Antibody Fv variants against a RelE/StbE toxin

The target is the RelE/StbE replicon stabilization toxin from Archaeoglobaceae.

Target sequence: MSFKVELSERAVKDLKKFGKKDLERVFKTIEKLDDPFSLDIKKIKGNIYRVKAGRKIRLIIEIDFKEMTVLVARIDWRDRVYDRL

Starting Fv, with heavy (HC) and light (LC) chains each numbered sequentially: VH: QVQLVESGGGVVRPGRSLRLSCAASGFTFSDYHMNWVRQAPGKGLEWVAYISLDGSEKYYRDSVKGRFTISRDDSKNTLYLQMNSLRTEDTAVYYCARDDLIVVSVLTYSYVMDVWGLGTTVTVSS VL: DIVMTQSPLSLSVTPGEPASISCRSSQSLIDHMGRNMLDWYLQKPGHSPQLLIYLASKRFSGVPDRFSGSGSGTEYTLKISRVEAEDVGVYYCMQAVSLSLTFGQGTKLEIK

This is the structural model for those sequences.
Amino acid sequence: MSFKVELSERAVKDLKKFGKKDLERVFKTIEKLDDPFSLDIKKIKGNIYRVKAGRKIRLIIEIDFKEMTVLVARIDWRDRVYDRL
Amino acid sequence: QVQLVESGGGVVRPGRSLRLSCAASGFTFSDYHMNWVRQAPGKGLEWVAYISLDGSEKYYRDSVKGRFTISRDDSKNTLYLQMNSLRTEDTAVYYCARDDLIVVSVLTYSYVMDVWGLGTTVTVSS
Amino acid sequence: DIVMTQSPLSLSVTPGEPASISCRSSQSLIDHMGRNMLDWYLQKPGHSPQLLIYLASKRFSGVPDRFSGSGSGTEYTLKISRVEAEDVGVYYCMQAVSLSLTFGQGTKLEIK
């Protein structure tokens, strides 16, 4: 069973901060979020998880198991992604 | 309104230097990657250089590597092109162009040059 | 560098008639994500370039629907269903599959 993947408005804005190579890495990671537990995923709290996109970039996702959706909530450099959680 | 205005062009002899400026207004300059594109008289478009929004990535066409340096000063909303060791083949109108991200879907995106400046003319002749 | 070749290099069109411009690349413009990394630009006389089409077939905001793009791999086409006087200018294809962007040599569209 695969999840439906969506980007929040904030995540779309977050994407603009990355250059071409980094953005490619981010979208490769997003492509795999229809099966989120196949990735190096870490639970932060509740339904909120962290996913790595390479060494320097992190995605914050929310998984809704009832609706079978993954919402990408935030995308940032690893040293910044937790600032507003 | 969204606008880019280049300046700093002129007539110089080969081997000299020029610095082009591109003044941005009507949008948050620091949110965008930027390009320089040139057009020799009577010729087509030729990409020159790219700089990422934070300045961490810079790319150049081979013919200008080592001679041209792209930079930006976000506090002044200005993009620069430092052109050293100029050659006659560098004669062109130089445009700056905003590189904007279009997200089509969760799986598809594209960078496009959606806003172009007015151009500034550089003539390199003996 | 990826060489982009346009044909024709020039065309004259009666207003209201269709026009078609071809763009061929020296190698495939399909990237590892399956995207057709080909854009079309128009440079009107005395103006800077403006974007028309991106990802081979997607119209940029504000571009009239008489413009359409198609193609894949190494061959791409821009079509104008009914040419208008404001369509005069030079059309360029551009590949974005590599970091070193390259344009075609341009196709000049004139009105008969």
């Amino acid at each position: 069973m695969s999840f439906k993947v969506e980007l929040s408005e904030r995540a779309v804005k977050d994407l603009k901060k990355f250059g071409k190579k980094d953005l490619e890495r981010v979208f490769k990671t997003i492509e795999k979020l229809d099966d989120p537990f196949s990735l190096d995923i870490k639970k932060i709290k509740g339904n909120i998880y962290r996913v790595k996109a390479g060494r320097k970039i992190r995605l914050i996702i929310e998984i809704d198991f009832k609706e079978m959706t993954v919402l990408v909530a935030r995308i940032d450099w690893r040293d910044r992604v937790y600032d507003r959680l | 309104q969204v606008q880019l205005v280049e300046s700093g062009g002129g007539v110089v002899r080969p081997g000299r230097s020029l610095r082009l400026s591109c003044a941005a207004s009507g949008f948050t300059f620091s949110d965008y990657h930027m390009n320089w594109v040139r057009q020799a008289p009577g010729k087509g478009l030729e990409w020159v250089a790219y700089i990422s929004l934070d300045g961490s990535e810079k790319y150049y066409r081979d013919s200008v590597k080592g001679r041209f340096t792209i930079s930006r000063d976000d506090s002044k909303n200005t993009l620069y092109l430092q052109m050293n060791s100029l050659r006659t083949e560098d004669t062109a109108v130089y445009y700056c162009a905003r590189d904007d991200l279009i997200v089509v879907s969760v799986l598809t995106y594209s960078y496009v040059m959606d806003v172009w400046g007015l151009g500034t003319t550089v003539t390199v002749s003996s | 560098d990826i060489v982009m070749t346009q044909s024709p290099l020039s065309l004259s069109v009666t207003p209201g008639e269709p026009a078609s411009i071809s763009c061929r690349s020296s190698q495939s413009l399909i990237d590892h994500m399956g995207r057709n990394m080909l854009d079309w630009y128009l440079q009107k006389p005395g103006h800077s370039p403006q974007l028309l089409i991106y990802l081979a077939s997607k119209r940029f905001s504000g571009v009239p629907d008489r413009f359409s793009g198609s193609g894949s791999g190494t061959e791409y086409t821009l079509k104008i269903s009914r040419v208008e006087a404001e369509d005069v200018g030079v059309y360029y294809c551009m590949q974005a599959v590599s970091l070193s962007l390259t344009f075609g040599q341009g196709t000049k569209l004139e009105i008969k």

All structures and binding outcomes are computed predictions, with no experimental measurement behind them.

In trial 1, the HC D31E variant is predicted to keep about the affinity of the starting design. This CDR-H1 position only grazes target K16, and the longer acidic side chain adds no firm contact. The starting design remains the reference for comparison.

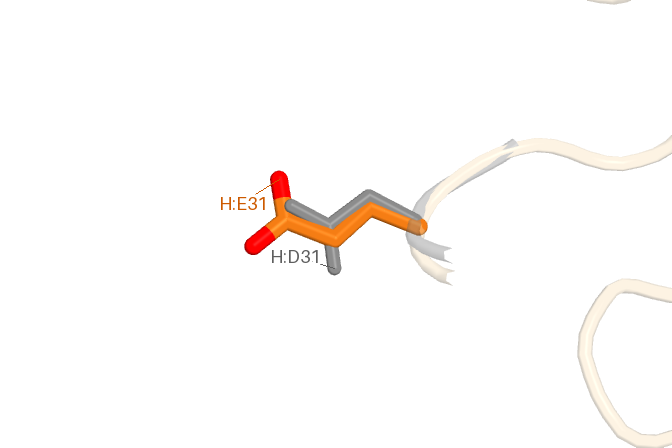
HC D31E, with the old side chain gray and the new one orange; target residues, blue in close-ups, are too distant to be drawn. In every panel, a dashed line is a polar contact in that particular model; the description keeps to bonds found in a majority of the models.

Trial 2 tests HC L53N, and predicted binding holds. In CDR-H2, leucine rests against target K17, whereas asparagine hydrogen-bonds to the backbone of K16 and K17. HC D99 also gains a salt bridge with target K20, and a like-charge approach between HC E57 and target D22 disappears. These gains may merely offset the lost packing, and the mutation is not kept.

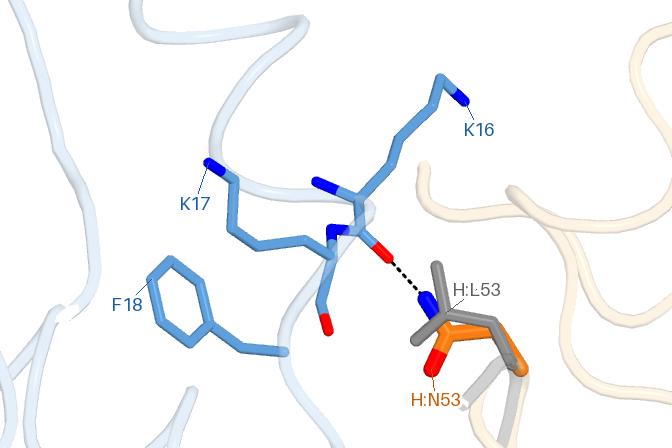
HC L53N beside target K16, K17 and F18.

Under HC Y111I in trial 3, predicted binding is improved. Isoleucine gives up this CDR-H3 tyrosine's hydrogen bond to the target F18 backbone but still lies against K20 and L23, while HC Y109 gains a hydrogen bond to the target E24 backbone. The smaller hydrophobic side chain may let the loop settle more comfortably. This variant becomes the reference.

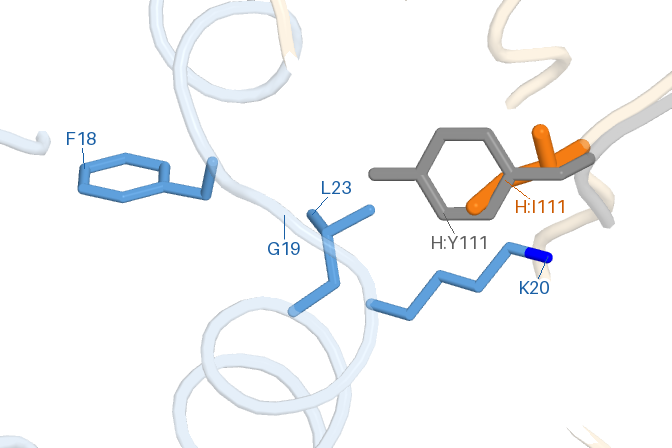
HC Y111I beside target F18, G19, K20 and L23.

With HC L101W in trial 4, the Fv is expected to bind far less avidly. The CDR-H3 leucine nestles among target L15, K16 and L23, whereas tryptophan cannot be placed reliably. Its large ring system probably exceeds the available space, and leucine is retained.

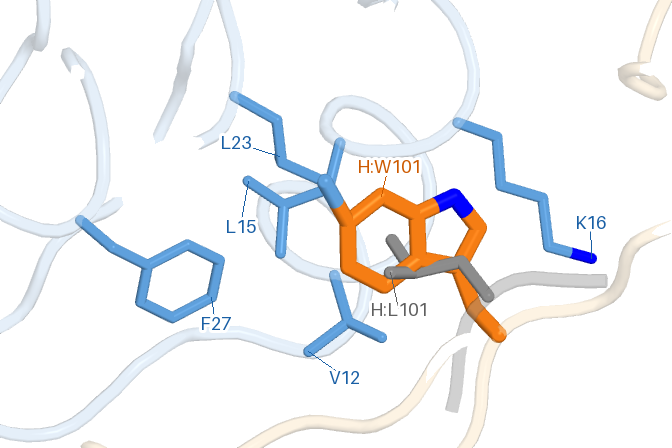
HC L101W among target V12, L15, K16, L23 and F27.

In trial 5, HC Y109L leaves the modelled Fv binding far less tightly. The CDR-H3 tyrosine spans target L23 and F27 and hydrogen-bonds to the E24 backbone, but leucine reaches only F27. HC L101 also loses target L23, and HC L107 loses target E31, suggesting that tyrosine supports the surrounding loop. New CDR-H2 contacts with target K20 and K21 do not compensate, and the reference stands.

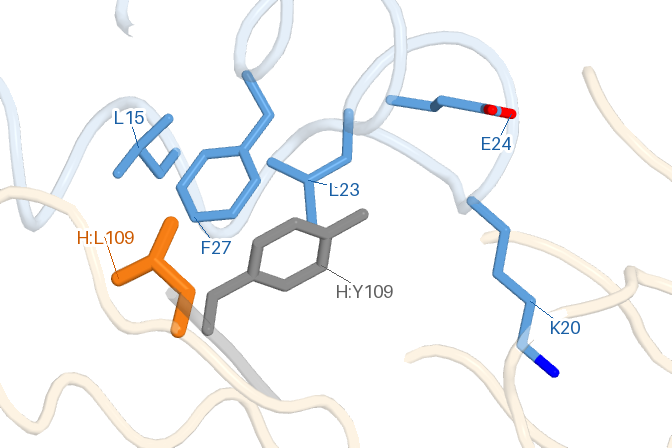
HC Y109L near target L23, E24 and F27.

When LC H32Y, M33I and L101W are applied in trial 6, binding is predicted to weaken. In CDR-L1, tyrosine preserves histidine's packing against target E24 and K28, but isoleucine loses methionine's contact with F27. The CDR-L3 tryptophan settles against target K20, which leucine only brushed, and HC Y109 loses its backbone hydrogen bond. The cost cannot be assigned to one mutation, and none is kept.

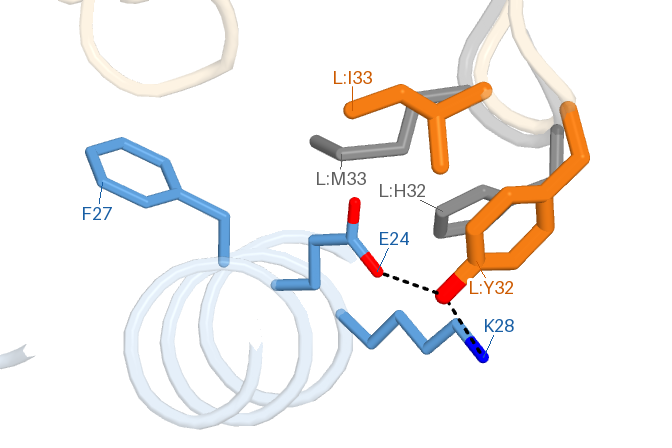
LC H32Y and M33I beside target E24, F27 and K28.

In trial 7, the HC V106I variant is predicted to lose affinity. This CDR-H3 valine lies along target V5, E6 and L7, and isoleucine retains those contacts while adding I30. The contacts do not explain the decline, and valine stays.

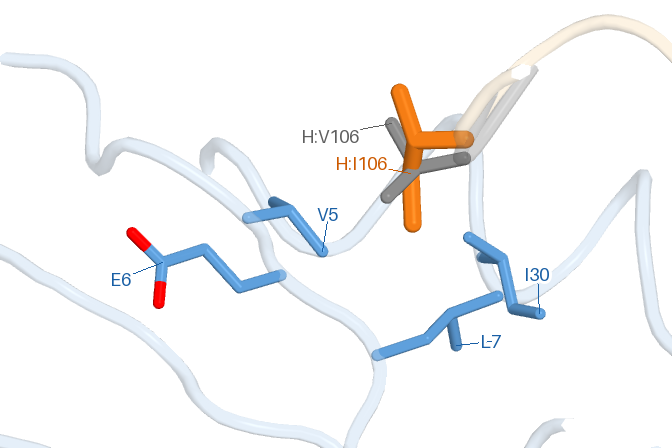
HC V106I beside target V5, E6, L7 and I30.

Trial 8 tests HC S105K, and computed binding worsens. The CDR-H3 serine skims target F27, while lysine finds no stable partner, although HC L107 gains contact with target I30. An unpaired positive charge may be unwelcome near this lysine-rich site. The reference is unchanged.

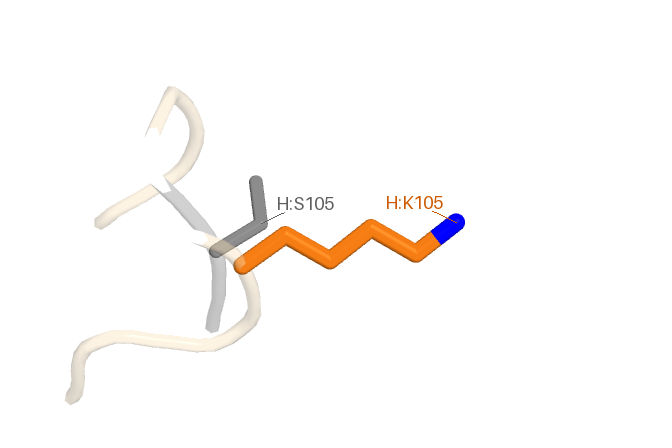
HC S105K, with no target residue close enough to be drawn.

Under HC Y50F in trial 9, predicted binding is impaired. Both rings lie against target K20 from CDR-H2, so the contacts offer no clear cause. The missing hydroxyl may matter for the local polar environment, and tyrosine is retained.

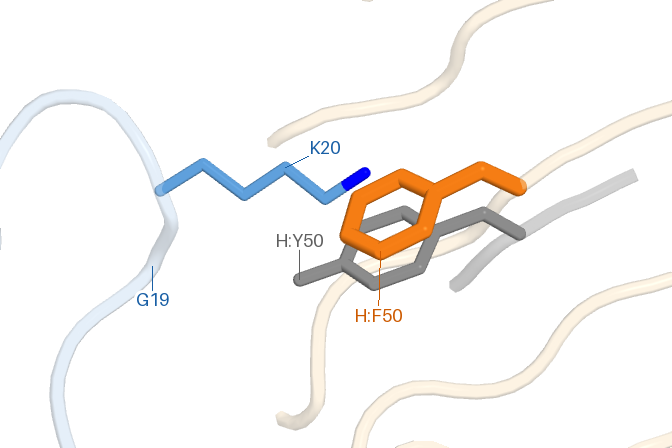
HC Y50F beside target G19 and K20.

With HC V106L in trial 10, the Fv is expected to bind less avidly. Leucine keeps target V5 and L7 but exchanges E6 for I30, and HC Y109 loses its hydrogen bond to the target E24 backbone. As with isoleucine, reaching I30 is not sufficient for a gain, and the reference stands.

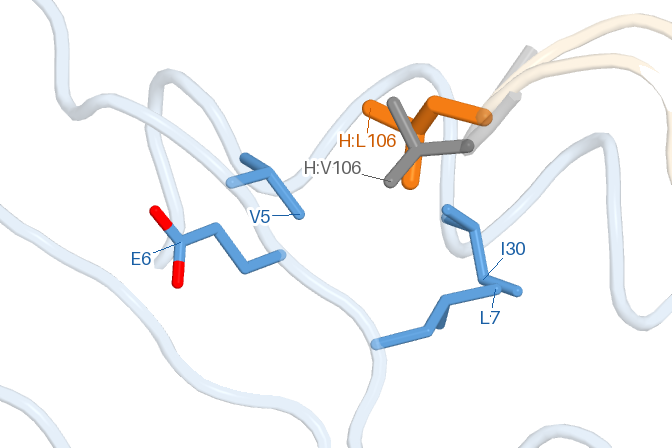
HC V106L beside target V5, E6, L7 and I30.

In trial 11, HC D100I, V106Y and T108I together leave the modelled Fv binding more tightly. HC I100 forfeits the salt bridge with target K16, HC I108 loses a glancing contact with target F27, and neither engages the target steadily. HC Y106 covers target V5, L7 and I30, giving up E6. HC Y109 loses its backbone hydrogen bond, but HC Y50 and E57 gain ones to target K20 and K21, respectively, with E57 also resting against K21. The CDR-H3 changes may therefore shift how the whole Fv sits. All three enter the reference.

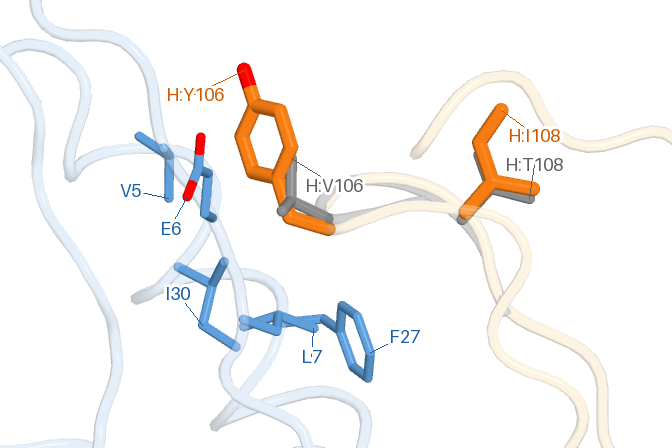
HC V106Y and T108I near target V5, E6, L7, F27 and I30.

When HC I100D is applied in trial 12, binding is predicted to weaken. Aspartate restores the salt bridge with target K16, but the newly gained contacts of HC Y50 and E57 vanish. This reversal isolates a contribution from isoleucine, which probably acts indirectly through loop shape or positioning. A salt bridge can also yield little once the cost of shedding water is paid. Isoleucine stays.

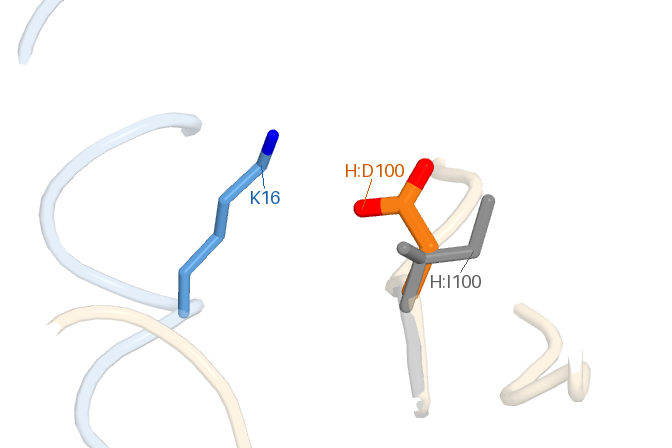
HC I100D beside target K16.

In trial 13, the HC H33Y variant is predicted to suffer a large loss of affinity. The CDR-H1 histidine hydrogen-bonds to the backbone of target K16 and F18 and leans on F18. Tyrosine keeps the F18 interactions and reaches L23, but loses the K16 bond. The compact histidine ring seems better matched to this stretch of backbone and is retained.

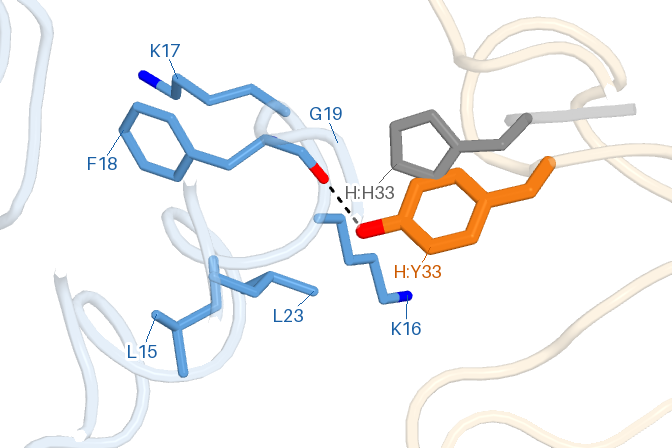
HC H33Y near target K16, F18 and L23.

Trial 14 combines HC Y106P, HC I111F and LC L101P, and predicted binding worsens. HC P106 keeps target L7 but loses V5 and I30, although HC L107 picks up the latter. HC F111 meets target K20 and L23 as isoleucine does, and LC P101, like leucine, only grazes K20. Reduced packing or proline's backbone constraints could be responsible, but the effects are not separated. None is kept.

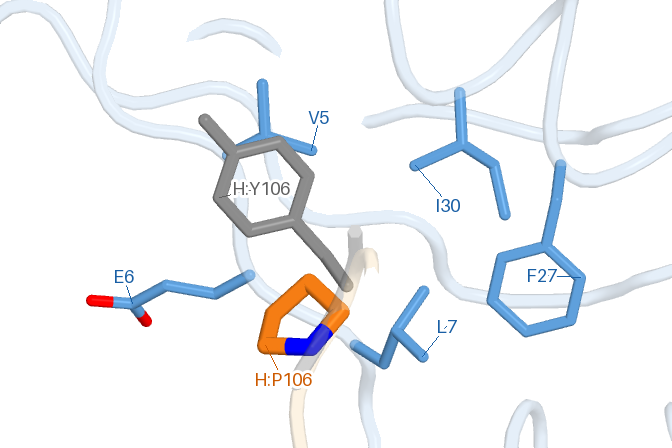
HC Y106P near target V5, L7 and I30.

Under HC Y109F, HC I111Y and LC H32Y in trial 15, predicted binding is severely impaired. HC F109 holds target F27 but loses L23, while HC Y111 regains the target F18 backbone bond and loses K20. LC Y32 still lies against target E24 and K28, with its hydrogen bond now going to the E24 backbone. The loss of L23 echoes HC Y109L, although no single mutation can be blamed. The reference stands.

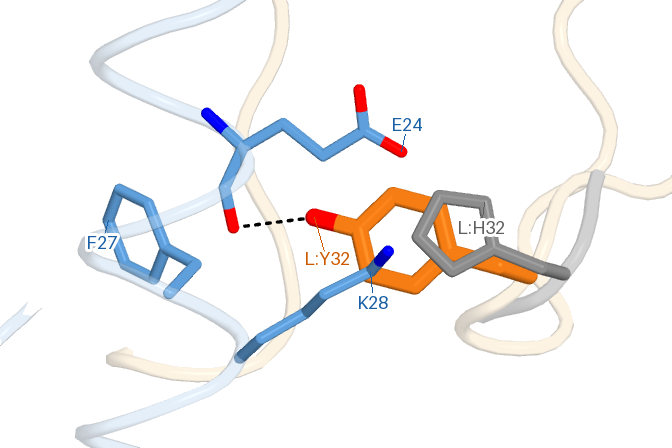
LC H32Y beside target E24, F27 and K28.

With HC H33M in trial 16, the Fv is expected to bind far less avidly. Methionine touches target G19 but makes neither of histidine's backbone hydrogen bonds. HC E57 also loses target G19 and its bonds to the K20 and K21 backbone. New contacts from HC L53 to target F18 and HC Y109 to target E24 do not compensate. Both replacements thus point to a need for histidine's hydrogen-bonding geometry, and it stays.

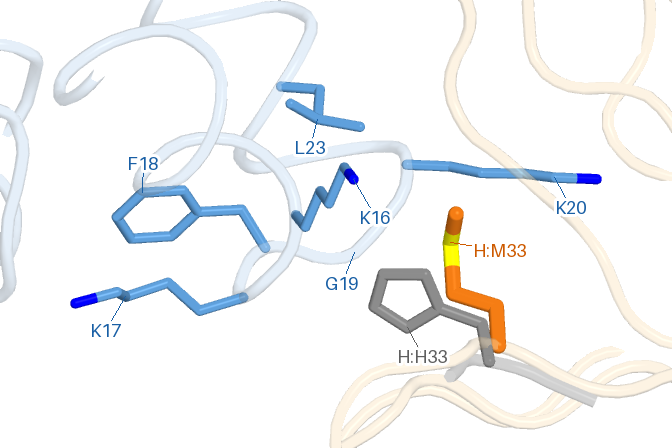
HC H33M near target K16, F18, G19 and K20.

In trial 17, LC M33F leaves the modelled Fv binding more tightly. Methionine contacts only target F27, whereas phenylalanine extends across F27, K28 and E31, probably because its broad ring suits this helix face. LC H32 shifts its packing from target E24 to E31, where it also hydrogen-bonds, and HC L107 gains target I30. This variant becomes the reference.

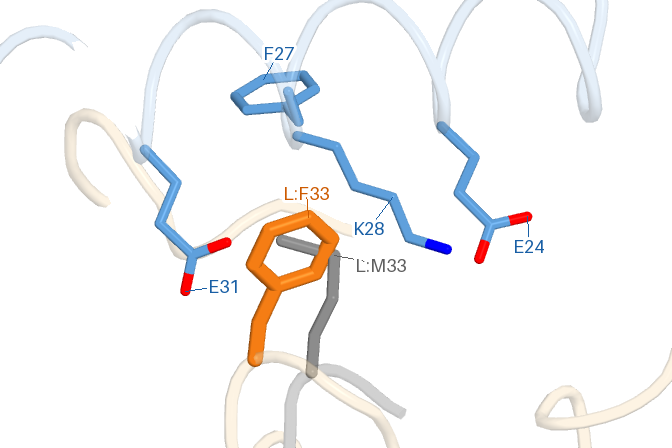
LC M33F beside target E24, F27, K28 and E31.

The best design overall carries HC D100I, V106Y, T108I and Y111I with LC M33F, and is predicted to bind far better than the start, with a confidently modelled interface.

Final sequence: VH: QVQLVESGGGVVRPGRSLRLSCAASGFTFSDYHMNWVRQAPGKGLEWVAYISLDGSEKYYRDSVKGRFTISRDDSKNTLYLQMNSLRTEDTAVYYCARDILIVVSYLIYSIVMDVWGLGTTVTVSS VL: DIVMTQSPLSLSVTPGEPASISCRSSQSLIDHFGRNMLDWYLQKPGHSPQLLIYLASKRFSGVPDRFSGSGSGTEYTLKISRVEAEDVGVYYCMQAVSLSLTFGQGTKLEIK

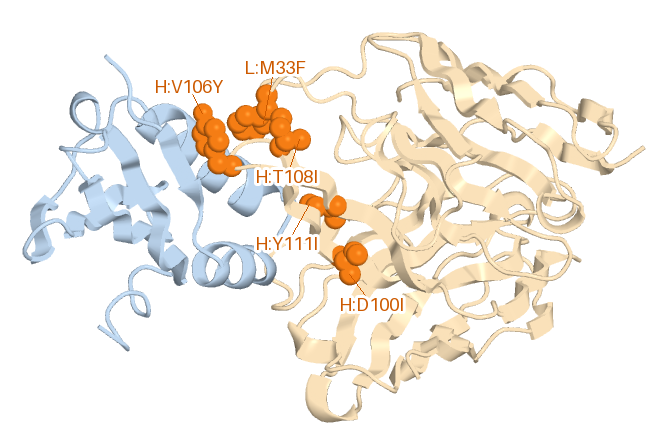
The final complex, with the target pale blue, the Fv pale orange and side chains that differ from the start as orange spheres.

The predictions favor a largely hydrophobic CDR-H3 with closely fitted side chains: leucine at HC 101 against target L15 and K16, tyrosine at HC 109 across target L23 and F27, and isoleucine at HC 111 against target K20 and L23. Isoleucine is preferred to aspartate at HC 100 despite the lost salt bridge, while HC Y106 and I108 are supported only as part of a combination. Phenylalanine at LC 33 extends coverage of target F27, K28 and E31. The target backbone from K16 to D22 calls for polar partners, chiefly histidine at HC 33 and tyrosine at HC 50, with HC E57 adding hydrogen bonds.

The predictions disfavor tryptophan at HC 101, lysine at HC 105, isoleucine or leucine at HC 106, and the tested replacements of HC H33, Y50 and Y109. Additional contacts alone do not reliably improve predicted binding, so each mutation is best judged together with its effects on the rest of the interface.